A binder for this phasin domain-containing protein from Massilia has to settle on a mostly helical surface, edged by loops, where apolar side chains are interspersed with polar and charged ones. The chemical problem is to cover the greasy patches without stranding the polar groups beside them. The binder here was a nanobody, numbered sequentially along its chain, as was the target. All structures were predicted, and every binding outcome was computed from their interfaces rather than measured.

Target sequence: MERDENKRQPSSNDGPAGQAGSSVDRLRPWRRISSQLVALIGESGFCALFGRALRTMAVRYEWLSVNAARKSIDGLLSELERDLAGAERAMADIANAELLNTFTRQLSTLIGEALTARLLAHATAPEQDGPEDVQEHK

Starting nanobody: EVQLVESGGGLVQPGGSLRLSCVGSGRTSSFISMGWYRQAPGQEPEFLARIFFGNITEYADSVKGRFTISRDLAKSTVYLQMDYLKPEDTAVYYCNARLLADFSDAWGQGTQVTVSS

Predicted complex (target, then binder):
């Protein structure tokens, strides 16, 4: 058996989870999704869905002060980043995940599950790094 | 910090069914997706199924209609129901989760599924 896929699985990202570092980029999925989605539904479409998702969560997350009527992606995401950075880490993660969950559910009702899945797969892929999608395995 | 624990593998006859489970630990609410891959000896790894936030699912064509992915929204648990199993489904099955924080992958240790008469 030749290839000892080292247990980190190595050559690519199969090693230890995550980059170390003190900062968590909670906005990365949002930037990736918005970048894909603008070509399809425009900035105004993204902002409308984002604002709707915020309003859906408003009662449960009163500490989010993002202006749900804002008409720029950069404005919405900048305000979200500020609110999440000011919250307890676990609560910020939970709120961000719920907002992503709500947003994508609403998107799926608008454009259908198949297209939504394709967009999410593309938007959340690791950066291009080689032919192996699951680096060696181990 | 993130660990994934698979269970449910084993020996099954052709035509049979098996259900795999994978429990994530740590900050499990922070996953973009959870899913399943498999690898048979001497083969490239194969994507099988994935479930994203919003319960959006994706399947490889090779298993569509026979395998069903689902999750427990209250926990970071993903399941793979495998029906009408064939000998060519014999492989080690790996749970995967993609992390929200940096899009890196976490992997389980794998569970063996053997389909043999």
């Amino acid at each position: 058996m030749e290839r000892d896929e080292n247990k980190r699985q190595p050559s690519s990202n199969d090693g230890p989870a995550g980059q170390a570092g003190s900062s968590v980029d909670r906005l990365r999925p949002w930037r990736r999704i918005s970048s894909q989605l603008v070509a399809l539904i425009g900035e105004s479409g993204f902002c409308a869905l984002f604002g709707r998702a915020l309003r859906t969560m408003a009662v449960r997350y009163e500490w989010l002060s993002v202006n749900a009527a804002r008409k720029s992606i950069d404005g919405l995401l900048s305000e979200l980043e500020r609110d999440l950075a000011g919250a307890e880490r676990a609560m910020a993660d939970i709120a961000n995940a719920e907002l992503l969950n709500t947003f994508t559910r609403q998107l799926s009702t608008l454009i259908g599950e198949a297209l939504t899945a394709r967009l999410l797969a593309h938007a959340t892929a690791p950066e291009q790094d080689g032919p192996e999608d699951v680096q060696e395995h181990k | 910090e993130v660990q994934l624990v698979e269970s449910g593998g084993g020996l099954v006859q052709p035509g049979g069914s098996l259900r795999l489970s994978c429990v994530g630990s740590g900050r499990t609410s922070s996953f973009i997706s959870m899913g399943w891959y498999r690898q048979a000896p001497g083969q490239e790894p194969e994507f099988l199924a994935r479930i994203f936030f919003g319960n959006i699912t994706e399947y490889a064509d090779s298993v569509k209609g026979r395998f069903t992915i689902s999750r427990d929204l209250a926990k970071s648990t993903v399941y793979l129901q495998m029906d009408y199993l064939k000998p060519e489904d014999t492989a080690v099955y790996y749970c995967n989760a993609r992390l929200l924080a940096d899009f890196s992958d976490a992997w389980g240790q794998g569970t063996q599924v053997t389909v043999s008469s």

## Round 1: positions 58, 101 and 105

Against the starting design, the variant with Glu58 to Tyr, Ala101 to Phe and Asp105 to Ser lost on predicted affinity. In CDR2, Glu58 had only grazed target Ala121, whereas Tyr58 rested on Ala117. In CDR3, Phe101 turned a glancing contact into packing against target Val24 and made a backbone hydrogen bond to Arg28. Position 105 had no lasting contact either way.

However, the binder moved. Its Phe103 reached target Ala125, but Phe53 left target Ile33, Arg98 lost its hydrogen bond to the target's Thr124 backbone, and binder Leu100 parted from target Leu100. Those losses probably outweighed the gains, and the starting design remained the current lead.

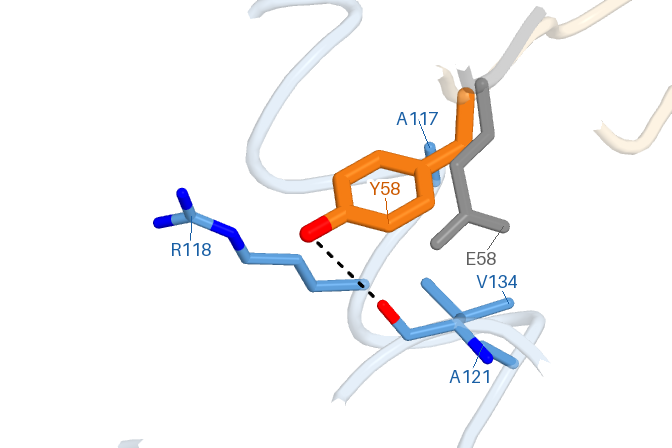
Glu58 to Tyr near target Ala117 and Ala121, with the old side chain gray, the new one orange and target residues blue. The close-ups each come from a single predicted structure, whose polar contacts are dashed; the discussion ignores those that don't recur across predictions.

## Round 2: positions 98, 103 and 105

Carrying Arg98 to Leu, Phe103 to Trp and Asp105 to Tyr, the binder improved in predicted binding. Arg98 had hydrogen-bonded to the backbone of target Thr124 and leaned on Pro126. Tyr105 took over both jobs, while Leu98 lay against Thr124. Trp103 kept the old phenylalanine's contacts with target Arg28, Pro29 and Arg32, though not Thr124. In the adjusted pose, binder Ile32 gained target Pro29, and Asp102 lost its backbone bond to Arg28.

Aromatic rings suit proline and arginine surfaces, and removing an aspartate may have helped, but no single substitution could be credited. All three CDR3 changes were carried forward.

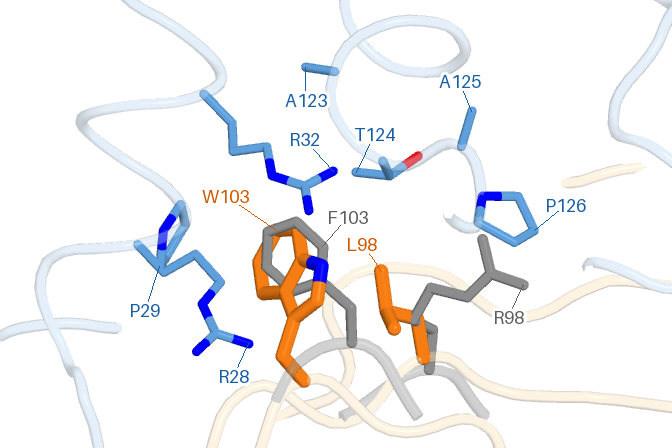
Phe103 to Trp and Arg98 to Leu, with target Arg28, Pro29, Arg32, Thr124 and Pro126.

## Round 3: positions 27 and 54

Next came Arg27 to Lys with Gly54 to Ser, and predicted affinity worsened sharply, with no reliable binding mode found. Arg27, in CDR1, had made no persistent contact, while the backbone of Gly54 had hydrogen-bonded to target Asn101. Glycine permits tight turns and close approach, so serine was the likelier culprit, although it was not tested alone. Neither change was kept.

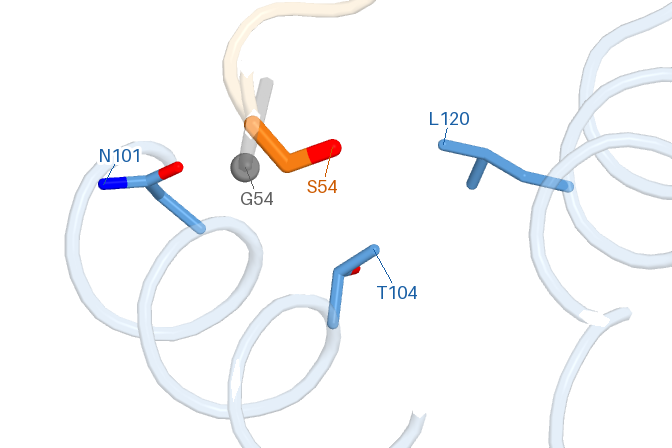
Gly54 to Ser, with target Asn101, Thr104 and Leu120.

## Round 4: positions 52, 54 and 100

This round examined Phe52 to Leu, Gly54 to Phe and Leu100 to Pro, which greatly diminished modelled binding. The variant could not be placed with confidence. Phe52 had covered target Leu120, Ala121 and Thr124, Gly54 had bonded to Asn101, and binder Leu100 had touched Pro29. Losing a flat ring, crowding the glycine site or constraining CDR3 with proline could each have been responsible. The current lead stood.

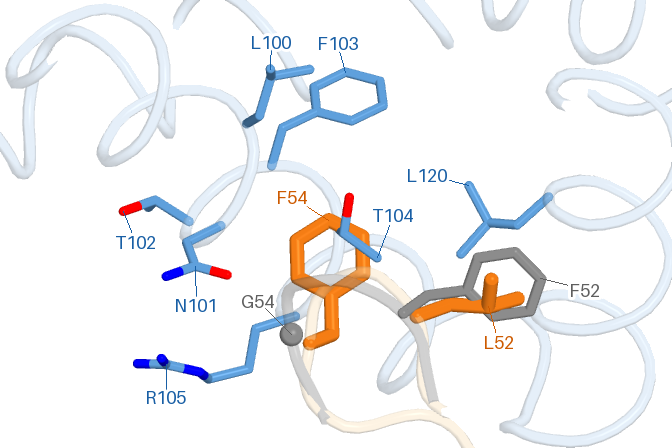
Phe52 to Leu and Gly54 to Phe, laid onto the earlier pose near target Asn101, Thr104 and Leu120.

## Round 5: positions 55 and 56

With Asn55 to Thr and Ile56 to Leu, binding was expected to fall far below that of the current lead. No dependable complex emerged. Asn55 had merely brushed target Glu113, but Ile56 had nestled among Thr104, Glu113, Thr116, Ala117 and Leu120. Leucine is similarly hydrophobic but branches farther from the backbone, so it may have fitted this spot poorly. The pair was dropped.

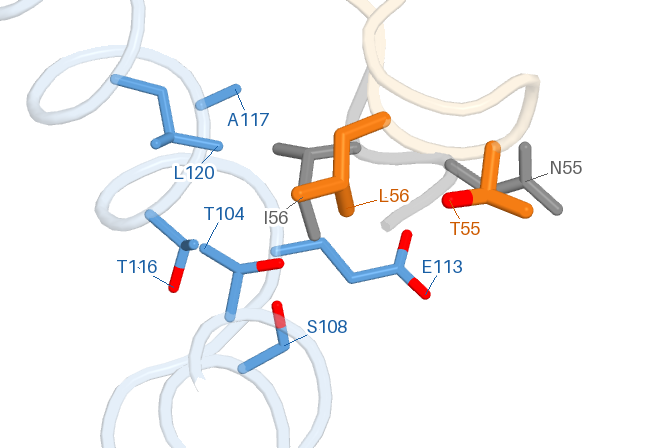
Ile56 to Leu and Asn55 to Thr, with target Thr104, Glu113, Thr116, Ala117 and Leu120.

## Round 6: positions 50, 52 and 105

In terms of predicted binding, Arg50 to Glu, Phe52 to Trp and Tyr105 to Leu were a large step backward, leaving no trustworthy pose. Arg50 had only skimmed target Ala121, but its charge was reversed. Tryptophan may have been too bulky for Phe52's place against target Leu120 and Ala121, and leucine lacked the side-chain donor to replace Tyr105's bond to the target backbone at Thr124. These effects could not be separated, and none of the changes was retained.

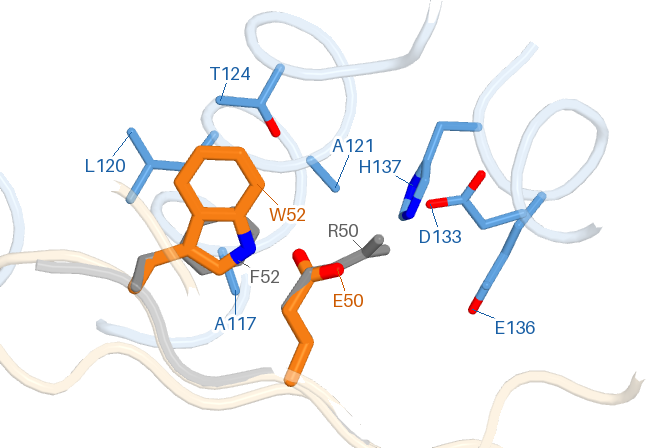
Phe52 to Trp and Arg50 to Glu, laid onto the earlier pose near target Leu120, Ala121 and Thr124.

## Round 7: positions 30 and 103

The variant with Ser30 to Arg and Trp103 to Asp lost heavily to the current lead on predicted affinity. Its placement was uncertain. Ser30, in CDR1, had been marginal, just reaching target Ala97, whereas Trp103 had lain against Arg28, Pro29 and Arg32. Aspartate might seem a natural partner for arginines, but it offers little packing surface and is costly to desolvate. Arg30 may also have contributed, and both were discarded.

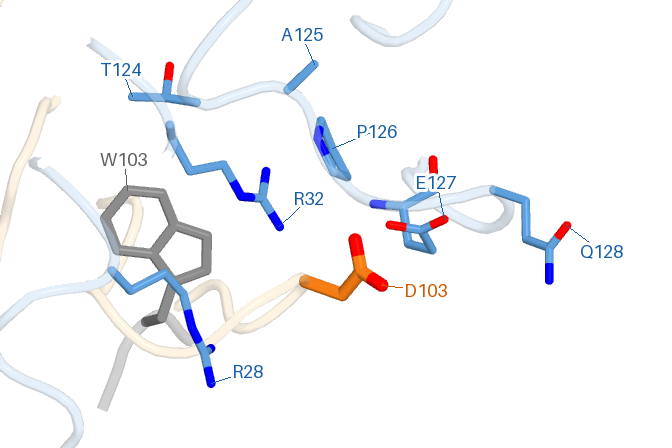
Trp103 to Asp, laid onto the earlier pose near target Arg28, Arg32 and Thr124.

## Round 8: position 103

Carrying Trp103 to Leu alone, the binder was severely impaired in modelled binding. No convincing pose remained to replace the ring's contacts with target Arg28, Pro29 and Arg32. Hydrophobicity by itself was apparently insufficient. Phenylalanine and tryptophan had both been accommodated here, which suggested a need for a broad aromatic face that can lie against proline and arginine. Trp103 stayed.

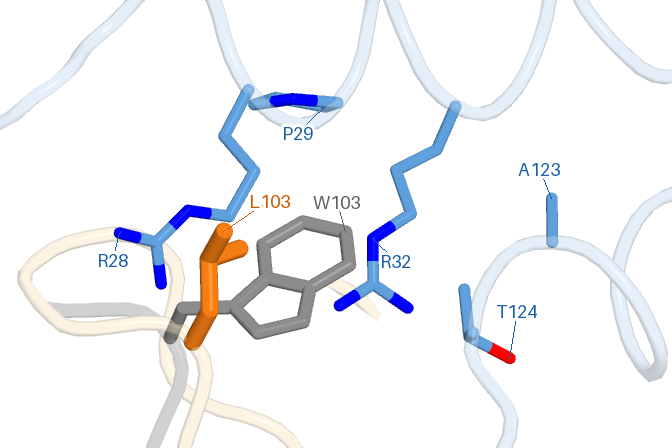
Trp103 to Leu, laid onto the earlier pose near target Arg28, Pro29 and Arg32.

## Round 9: position 52

With Phe52 to Tyr, predicted affinity improved. The ring still lay against target Leu120 and Ala121, although its contact with Thr124 disappeared. No new hydrogen bond appeared, so the contacts did not explain the gain. Tyrosine may have preserved the flat packing face while offering a more water-friendly edge. This became the current lead.

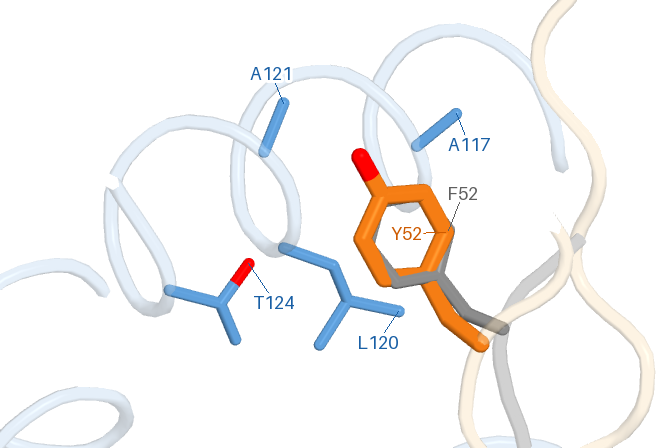
Phe52 to Tyr, with target Ala117, Leu120, Ala121 and Thr124.

## Round 10: positions 55 and 102

Here Asn55 to Thr was examined with Asp102 to Tyr, and together they enhanced modelled binding. Asn55 had hovered at the edge of target Arg105 and Glu113, whereas Thr55 hydrogen-bonded to Asn101 through both backbone and side chain. Position 102 made no stable contact before or after. As the binder resettled, Phe53 gained target Asn101 and Leu120, framework Leu73 reached Ala97, and Ser29 left Asp93.

The new bonds were a plausible explanation, though Tyr102 could have helped indirectly. Both substitutions were kept. Threonine's success here also pointed toward Leu56 as the problem in round 5, although the backgrounds differed.

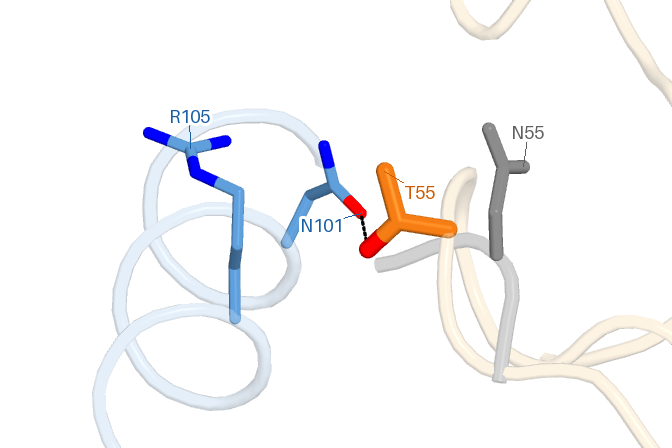
Asn55 to Thr, with target Asn101 and Arg105.

## Round 11: position 100

After Leu100 to Lys, binding was expected to decrease steeply, and no credible complex was obtained. The binder's leucine had been resting against target Val24, Arg26 and Pro29. Lysine probably brought an unwelcome positive charge to an apolar patch flanked by arginines. The current lead kept its leucine.

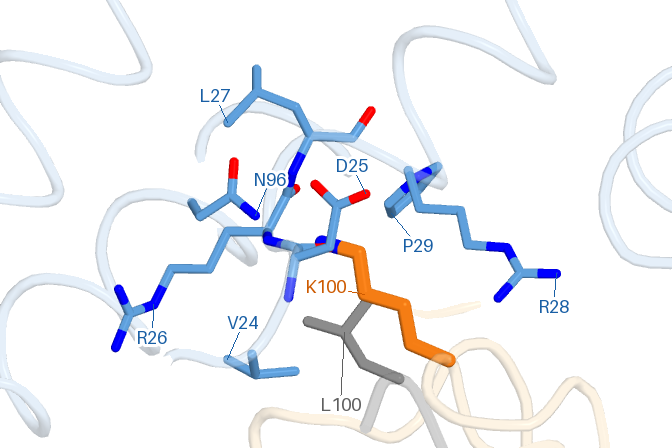
Leu100 to Lys, laid onto the earlier pose near target Val24, Arg26 and Pro29.

## Round 12: position 52

For predicted binding, Tyr52 to Ile was a major step backward, with no well-defined pose. Tyr52 had spread across target Leu120 and Ala121, and a shorter, branched side chain presumably could not cover that helix face in the same way. This fitted the earlier setback involving leucine, but here the substitution was isolated. Tyr52 was retained.

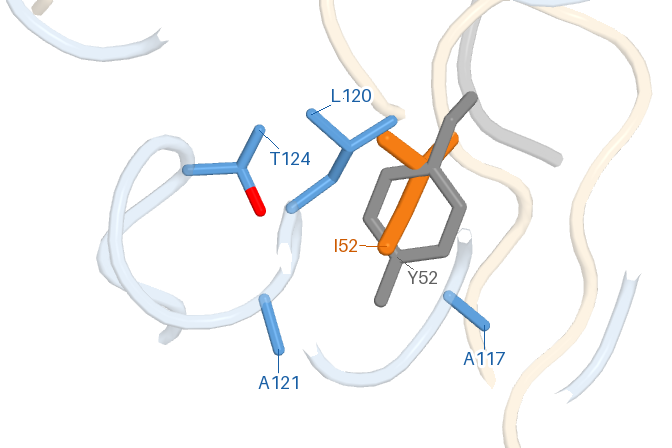
Tyr52 to Ile, with target Ala117, Leu120, Ala121 and Thr124.

## Round 13: positions 55 and 103

Against the current lead, the variant with Thr55 to Gln and Trp103 to Met lost badly on predicted affinity. The longer Gln55 gave up the bonds to target Asn101 and only grazed Arg105 and Glu113. Trp103 had by then spanned target Arg28, Pro29, Arg32, Thr124 and Pro126, with a hydrogen bond to the Ala125 backbone. Met103 kept only Pro29 and Thr124.

The binder also shifted. Its Ile56 gained target Ser108 and Glu113, and its Leu100 gained Asn96, but Ile32 left Pro29, Tyr52 left Ala121 and Phe53 left Ile33. Weakening both CDR2 and CDR3 probably loosened the whole fit, and the variant was set aside.

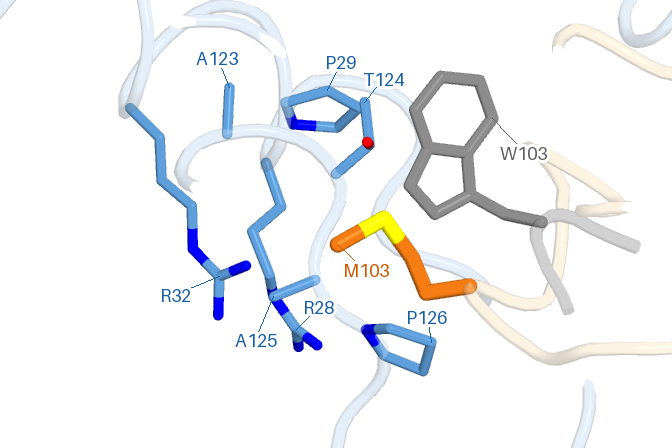
Trp103 to Met, with the old binder laid onto the new pose near target Arg28, Pro29, Arg32 and Thr124.

## Round 14: position 55

Carrying Thr55 to Gly, the binder was strongly impaired in predicted binding and had no reliable placement. Glycine removed the hydroxyl that had bonded to target Asn101. Asparagine had been tolerated without that bond, so added flexibility beside Gly54 probably mattered too. Thr55 stayed.

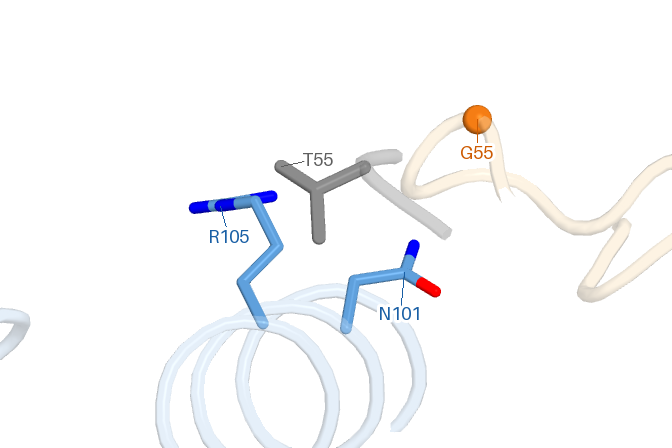
Thr55 to Gly, with target Asn101 and Arg105.

## Round 15: positions 52 and 53

With Tyr52 to Arg and Phe53 to Tyr, predicted affinity worsened greatly, and the complex could not be modelled confidently. Arginine replaced the ring over target Leu120 and Ala121 with a flexible, charged chain. Phe53 had sat among target Ile33, Leu100, Asn101, Thr104 and Leu120, a largely apolar pocket where an added hydroxyl might find no partner. Either change could have been damaging, and neither was kept.

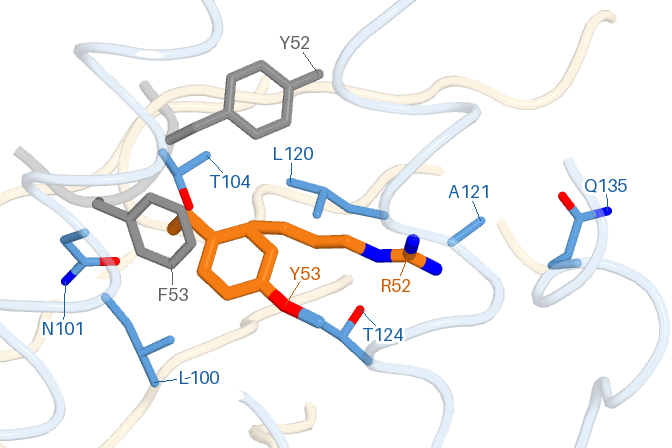
Phe53 to Tyr and Tyr52 to Arg, with target Leu100, Asn101, Thr104, Leu120 and Ala121.

## What this target wanted

The best design came from round 10. It had a confidently modelled interface and far better predicted binding than the start, and it carried Tyr52, Thr55, Leu98, Tyr102, Trp103 and Tyr105.

Final nanobody: EVQLVESGGGLVQPGGSLRLSCVGSGRTSSFISMGWYRQAPGQEPEFLARIYFGTITEYADSVKGRFTISRDLAKSTVYLQMDYLKPEDTAVYYCNALLLAYWSYAWGQGTQVTVSS

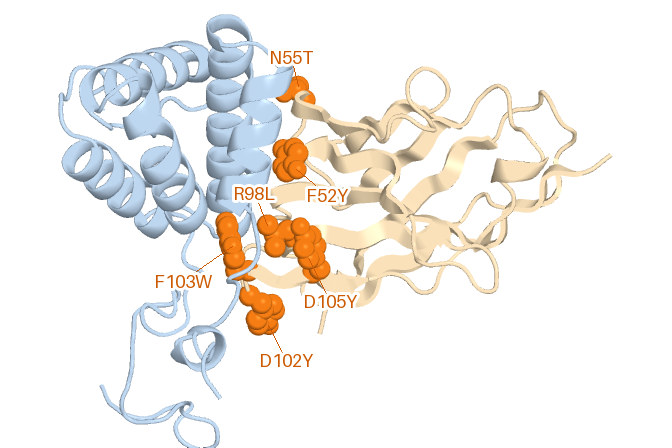
The final complex, with the target pale blue, the binder pale orange and side chains that differ from the start as orange spheres.

In CDR2, the predictions favored a single aromatic ring, preferably Tyr, at position 52 over target Leu120 and Ala121, and a small hydroxyl-bearing Thr at 55, bonded to target Asn101. Around them, the best design retained Phe53 in its apolar pocket, Gly54 against Asn101, Ile56 along the target helix and Thr57 bonded to Glu113. Support for these four was less direct, since none was changed alone and Thr57 was never varied.

In CDR3, the predictions favored a broad aromatic at 103 against target Arg28, Pro29 and Arg32, and an uncharged, apolar Leu at 100 beside Val24 and Pro29. Leu98 and Tyr105, introduced together with Trp103, covered target Thr124 and Pro126.

The clearest things to avoid, each predicted to be very costly by itself, were trading the ring at 52 or 103 for an aliphatic chain, putting lysine at 100, and stripping position 55 down to glycine.